# Side-chain swaps in a minibinder against a bacterial class I tRNA ligase family protein

Target sequence: VASVDTDNDVRVSMEILGQVSETYRKIRNTLRFLIANTSDFNPATDTVAYADLGAVDKYMTIVFNQLVATINDAYERYDFMAIYKAVVNFVTVDLSAFYLDFAKDVVYIEAANSLERRRMQTVFYDILVKITKLLTPILPHTIEEIWSYLE

Starting binder sequence: MSKFEKKVLKEVARIFSIYMSLLSMLISGIIENKDYSEESLDKIDRVFDRFIGFVKARVDALIEKHKKEEKKQ

The binder, 73 residues long, laid two helices across a mostly helical face of the ligase. Helix 1 ran along a largely hydrophobic stretch that included target Val20, Phe80, Tyr84 and Leu135. Helix 2 passed from target Arg32 and Arg28, over Tyr24, toward Asp9 and Thr6.

All structures and outcomes here came from a structure prediction model, and real binding may differ. Each round was compared with the best design up to that point, called the reference.

## Round 1: S21A and F54A

Binder Ser21, in helix 1, hydrogen-bonded to the backbone of target Leu135 and touched Leu135 and Leu139. Binder Phe54, in helix 2, rested on target Tyr149. With alanine at both positions the ranking hardly moved, and the reference stayed. Ala21 still met target Leu135, while Ala54 had no lasting contact, suggesting that the lost interactions mattered little.

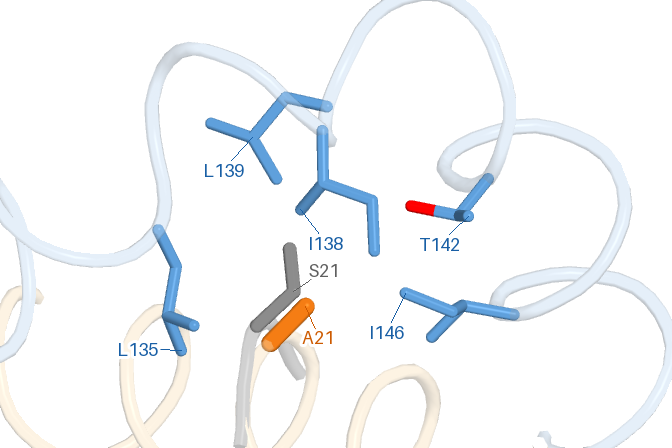
S21A near target Leu135 and Leu139, with the old side chain in gray, the new one in orange and target residues in blue. Each close-up shows one of several predicted models, with close polar atoms joined by dashes; the text follows the consensus of the predictions, so the two can differ.

## Round 2: F4T and S17D

In helix 1, binder Phe4 lay against target Asp9, and binder Ser17 against target Phe80. The pair of swaps ranked worse. Thr4 kept its contact, and Asp17 added a hydrogen bond to target Tyr75, but binder His66 lost its bond to target Asp9. Placing a charge among hydrophobic residues may have been costly, though neither swap was tested alone.

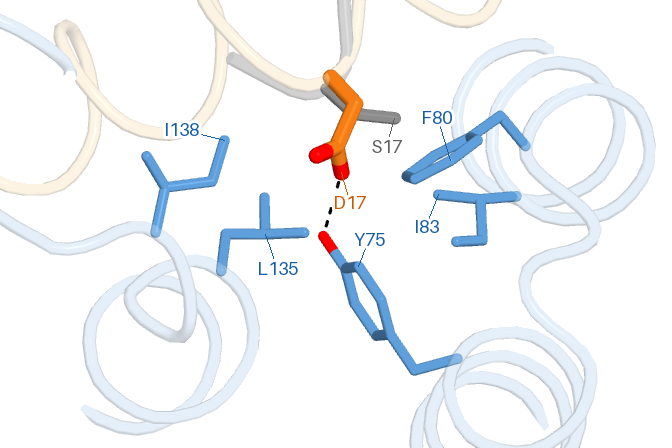
S17D beside target Tyr75 and Phe80.

## Round 3: F16I

Binder Phe16, midway along helix 1, contacted target Ile27, Tyr84 and Val87. Isoleucine ranked far worse. It touched target Tyr24 and Tyr84 but no longer reached Ile27 or Val87. The shorter, branched side chain probably could not fill the space the ring had occupied.

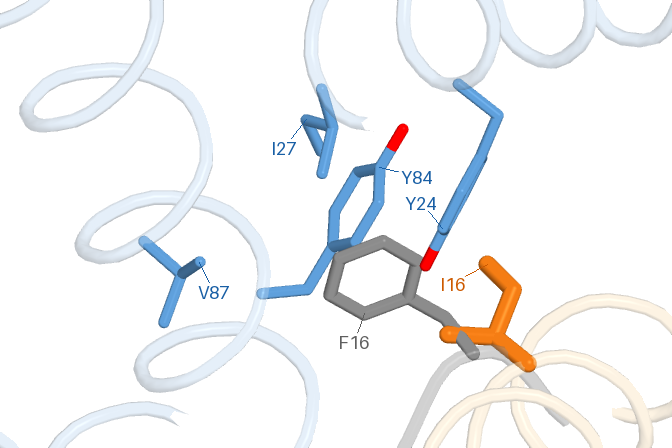
F16I among target Tyr24, Ile27, Tyr84 and Val87.

## Round 4: V8W and F48D

Binder Val8, in helix 1, touched target Ile16, while binder Phe48, in helix 2, lay across target Tyr24 and Arg28. The result was a far worse ranking. Trp8 still met target Ile16, but Asp48 kept only Tyr24 and formed no salt bridge with Arg28. Losing the ring was a plausible cause, although the bulky tryptophan may have contributed.

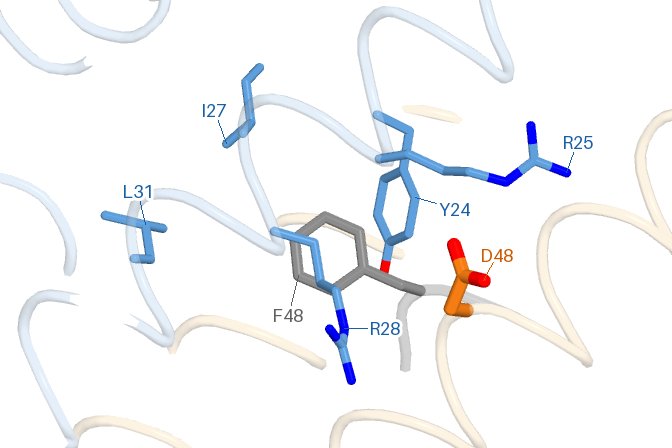
F48D facing target Tyr24, Arg25 and Arg28.

## Round 5: I31Q

Near the end of helix 1, binder Ile31 sat against target Tyr125 and Leu128. Glutamine ranked about level with it and was not adopted. The new side chain only grazed those residues and target Val129, so close hydrophobic contact here seemed dispensable.

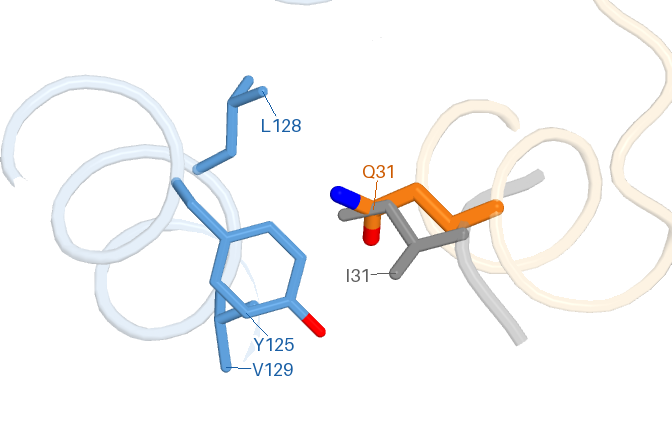
I31Q near target Tyr125, Leu128 and Val129.

## Round 6: I31R

The same binder isoleucine, on target Tyr125 and Leu128, was swapped for arginine. The ranking was essentially unchanged, and Ile31 stayed. Arg31 leaned on target Tyr125 alone. The position probably lay near enough to solvent to accommodate a flexible, charged side chain.

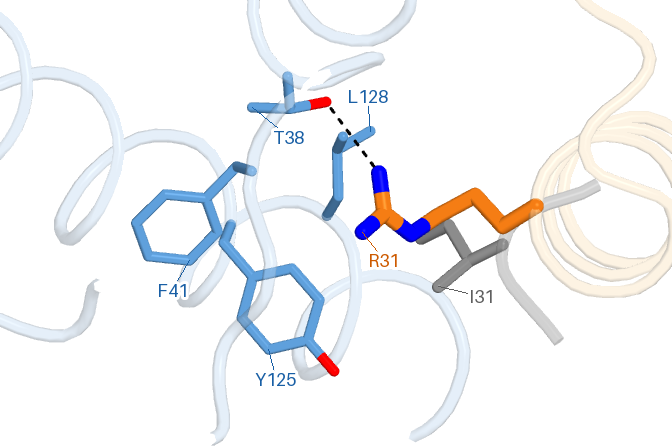
I31R beside target Tyr125 and Leu128.

## Round 7: S17L

Binder Ser17, whose only partner was target Phe80, became leucine. This design ranked better and became the reference. Leu17 reached target Phe80, Ile83 and Tyr84, and neighboring binder Phe16 gained target Val88. Covering a hydrophobic patch with a larger, nonpolar side chain likely outweighed the contacts that binder Ala13 and Arg14 lost with target Phe80.

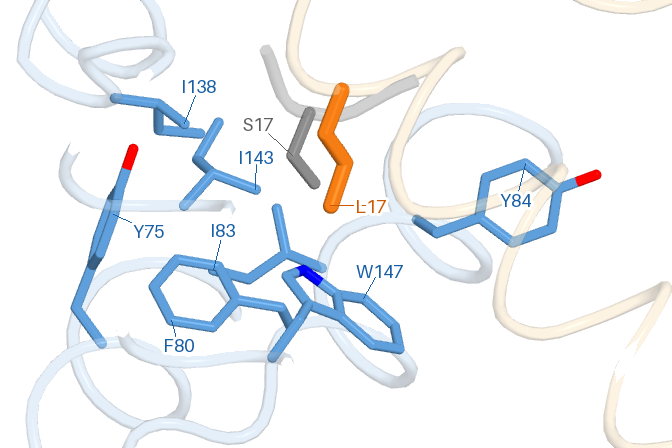
S17L among target Phe80, Ile83, Tyr84 and Ile138.

## Round 8: Y19P

Binder Tyr19, in helix 1, made a backbone hydrogen bond with target Tyr24. With proline there, the design ranked worse. Pro19 only brushed that tyrosine, and binder Phe16 and Leu17 lost target Val88 and Tyr84, respectively. Proline lacks the amide hydrogen that helical bonding needs, so it may have distorted this stretch.

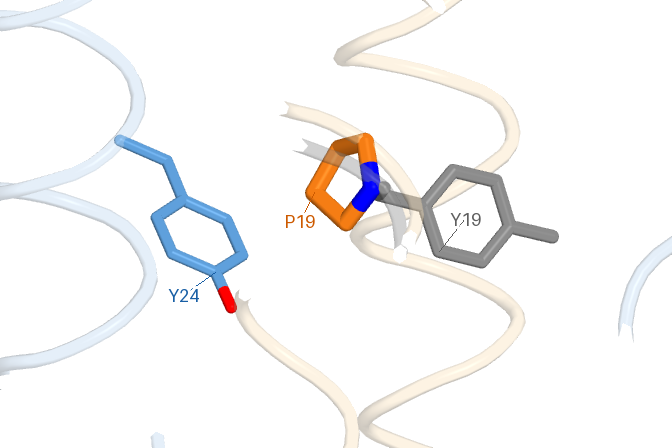
Y19P next to target Tyr24.

## Round 9: Y19P and I52L

The swap at binder Tyr19, which bonded to target Tyr24, was combined with one at binder Ile52, which touched target Ser21 from helix 2. Together they ranked worse. Leu52 kept its partner, and both new residues met target Tyr24, but the contacts with target Val88 and Tyr84 lost in round 8 disappeared again. Proline probably remained the problem, with no evident rescue by leucine.

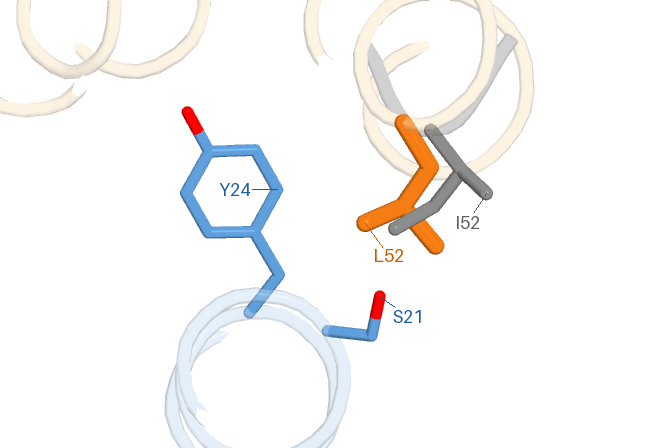
I52L beside target Ser21 and Tyr24.

## Round 10: H66Y

Toward the end of helix 2, binder His66 hydrogen-bonded to target Asp9. Tyrosine ranked better and was carried forward with Leu17. Tyr66 preserved the bond and also settled against target Thr6 and Asp9. The larger ring apparently added contact surface without giving up the polar interaction.

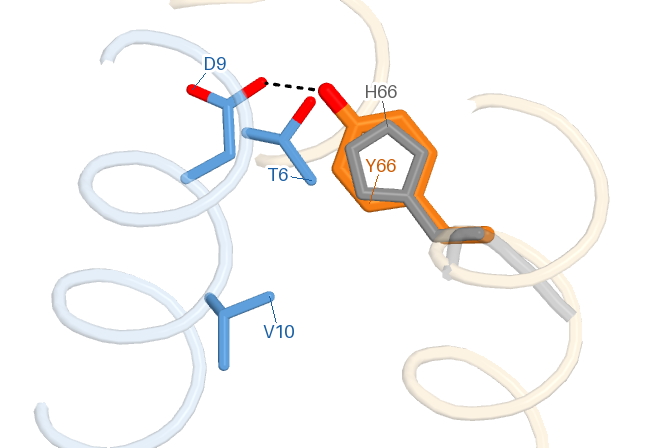
H66Y near target Thr6, Asp9 and Val10.

## Round 11: F48I

In the new reference, binder Phe48 spanned target Tyr24, Arg25 and Arg28. Swapping it for isoleucine made the design rank far worse. Ile48 retained only target Tyr24, and binder Tyr19 lost its hydrogen bond. A broad ring probably covered the arginines' long side chains in a way that neither isoleucine nor, earlier, aspartate could.

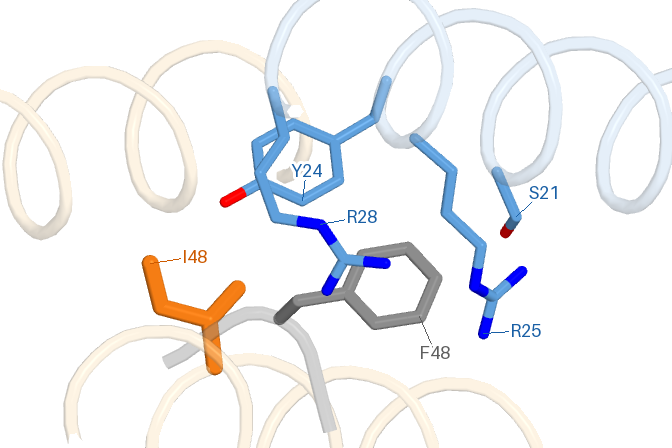
F48I facing target Tyr24, Arg25 and Arg28.

## Round 12: R14H

Binder Arg14, in helix 1, had begun in a salt bridge with target Glu145 but by now had no consistent partner. The histidine variant ranked worse. His14 made only glancing contact with that glutamate, and the contacts did not explain the decline.

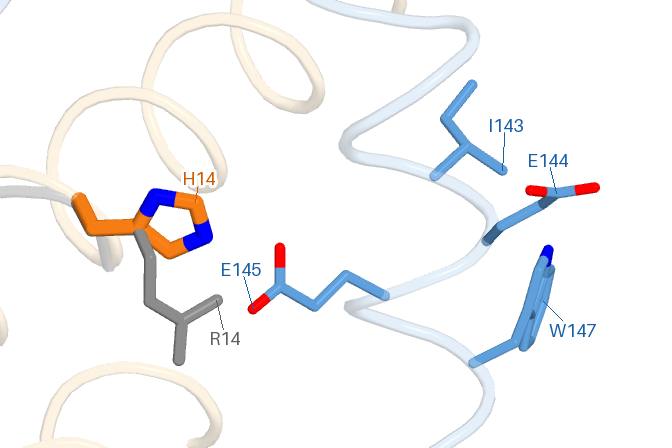
R14H near target Glu144, Glu145 and Trp147.

## Round 13: A13V and L41M

Binder Ala13, in helix 1, touched target Met81 and Tyr84. Binder Leu41, early in helix 2, made a backbone hydrogen bond with target Arg32. The double swap ranked better, and both changes entered the reference. Val13 kept the same partners, Met41 kept the bond and added target Ile35, and binder Ser21 gained a bond to the backbone of target Thr136. Snugger hydrophobic packing was a likely reason, but the credit could not be divided.

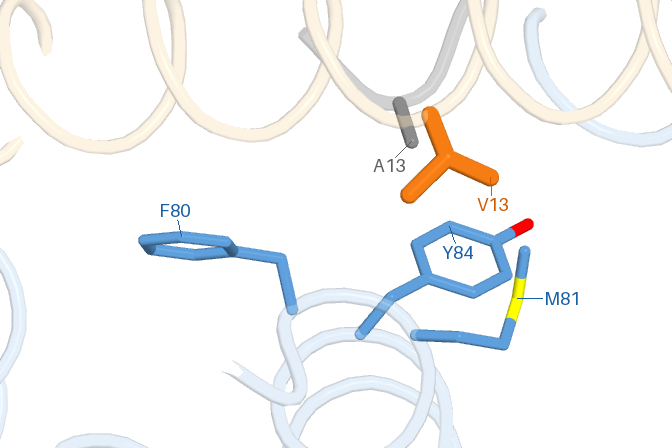
A13V beside target Phe80, Met81 and Tyr84.

## Round 14: F51M

Binder Phe51, in helix 2, rested on target Tyr24. Methionine ranked worse. It met the same tyrosine, but contacts shifted along helix 1, where binder Phe16 lost target Val20 and Val88. The rigid ring may have helped to seat both helices around target Tyr24.

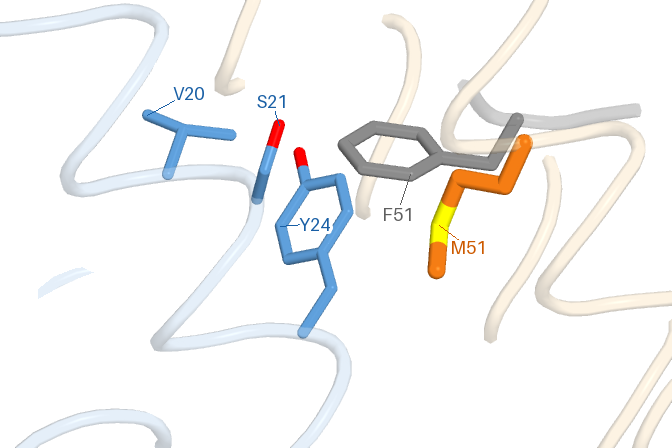
F51M near target Val20, Ser21 and Tyr24.

## Round 15: S2T and F16Y

Binder Ser2, in the opening loop, hydrogen-bonded to target Asp9, and binder Phe16 was surrounded by target Val20, Tyr24, Ile27, Tyr84 and Val88. A worse ranking followed the two swaps. Both new residues kept all those partners, so the contacts offered no clear explanation. Burying the tyrosine hydroxyl may have carried a cost, but its effect was not separated from that of Thr2.

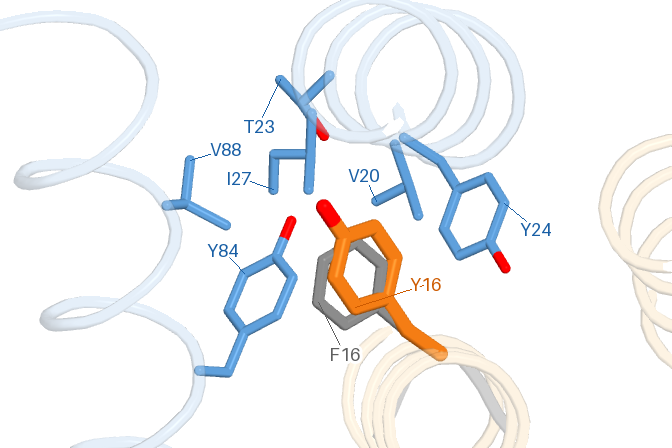
F16Y among target Val20, Tyr24, Ile27, Tyr84 and Val88.

## Round 16: L17S

Binder Leu17, now against target Phe80, Tyr84 and Ile138, was returned to serine. The reversion ranked far worse. Ser17 lost both aromatic partners and scarcely reached target Ile138. This supported the reading of round 7 that the patch favored a sizable nonpolar side chain.

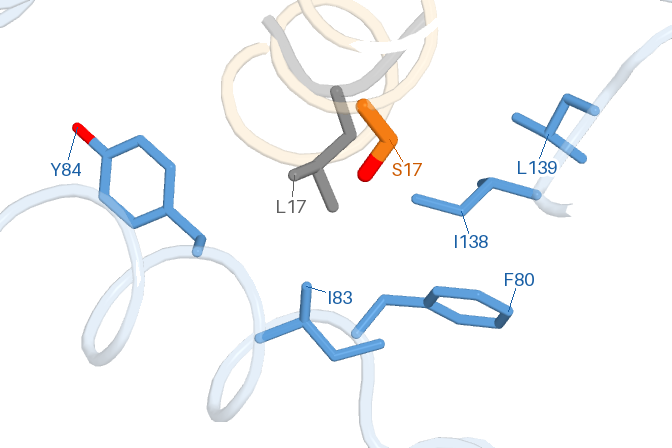
L17S beside target Phe80, Tyr84 and Ile138.

## Round 17: M25V

Binder Met25, in helix 1, lay on target Thr136. Valine made no appreciable difference to the ranking, and methionine was retained. Val25 only skimmed the threonine, which suggested that this contact contributed little.

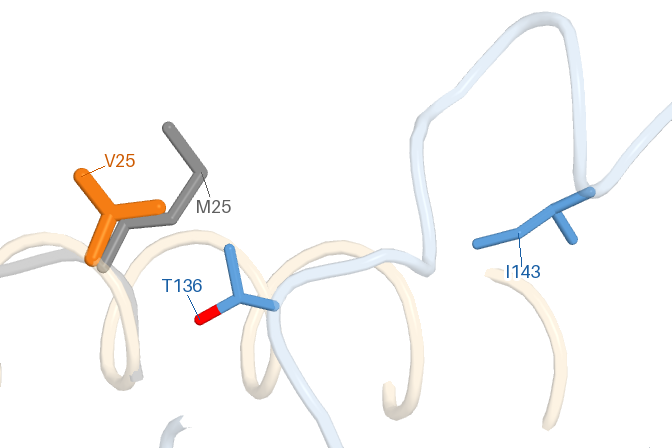
M25V near target Thr136 and Ile143.

## Round 18: I31W

Binder Ile31, still on target Tyr125 and Leu128, was swapped for tryptophan. The design ranked far worse. Trp31 added target Val129, but farther along the helix binder Phe16 lost target Val20 and binder Leu17 lost target Tyr84. Unlike flexible glutamine or arginine, the rigid indole may have levered helix 1 out of position.

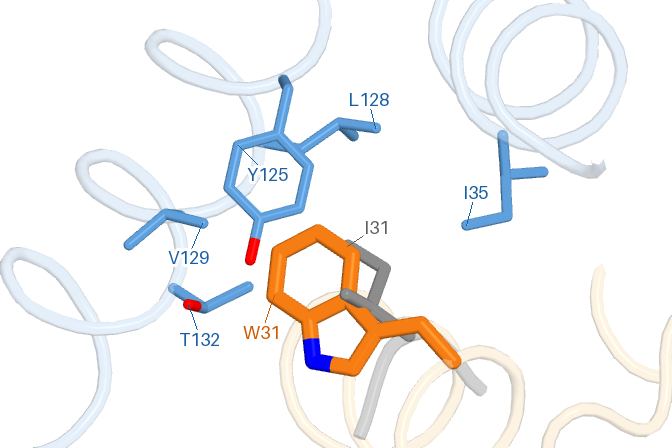
I31W among target Tyr125, Leu128 and Val129.

## Round 19: V55Y

Binder Val55, in helix 2, touched target Leu17. Tyrosine in its place ranked far worse. Tyr55 hydrogen-bonded to that leucine's backbone and also reached target Val20 and Tyr24, while binder Leu9 lost target Ile16 and binder Phe16 lost target Val20. The large ring probably won its contacts by crowding helix 1.

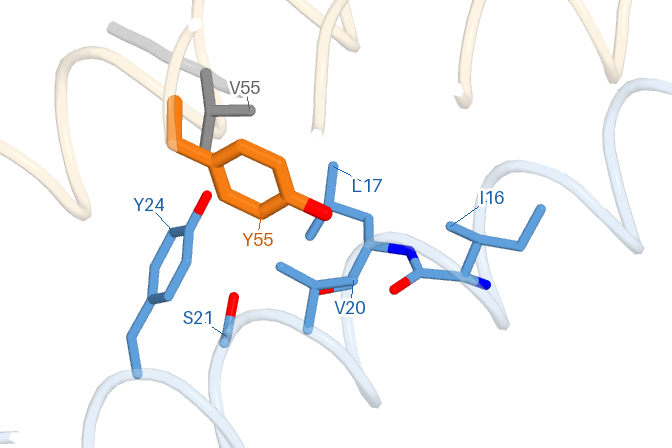
V55Y beside target Leu17, Val20 and Tyr24.

## The resulting design

The best design was the reference from round 13, carrying A13V, S17L, L41M and H66Y. It ranked far better than the start, and its interface was predicted with confidence.

Final binder sequence: MSKFEKKVLKEVVRIFLIYMSLLSMLISGIIENKDYSEESMDKIDRVFDRFIGFVKARVDALIEKYKKEEKKQ

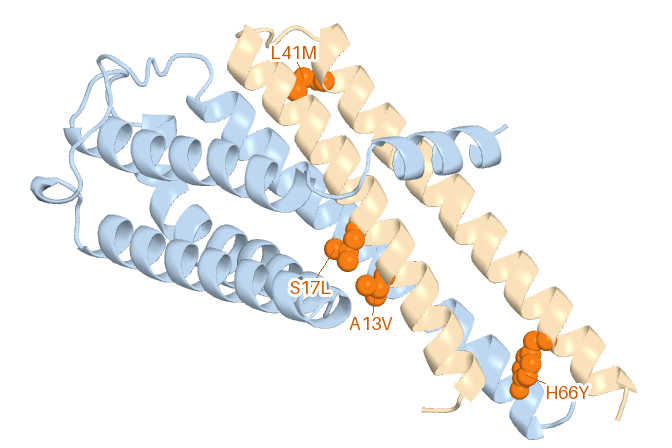
The whole final complex, with the target in pale blue, the binder in pale orange and side chains that differ from the start as orange spheres.

## What this target wants from a binder

The predictions favored a hydrophobic center built on binder positions 16, 17 and 48. Phenylalanine at 16 suited the pocket lined by target Val20, Tyr24, Ile27, Tyr84 and Val88. Leucine at 17 covered target Phe80, Tyr84 and Ile138, and phenylalanine at 48 spanned target Tyr24, Arg25 and Arg28. A single swap to a smaller residue at any of the three ranked far worse.

Around that center, the model preferred binder Phe51 against target Tyr24, and binder Tyr66, which combined packing with a hydrogen bond to target Asp9. Binder Val13 and Met41 were favored as a pair, and arginine outranked histidine at 14 for unclear reasons. Binder Asp45 formed salt bridges with target Arg28 and Arg32 in both the starting and final designs but was never varied. The binder tolerated alanine at 21 and 54, valine at 25, and glutamine or arginine at 31.

The predictions argued against proline within helix 1 and bulky aromatics at 31 or 55, where new local contacts came with losses at the center. Less certainly, because each came with another swap, they also disfavored aspartate at 17 or 48 and tyrosine at 16.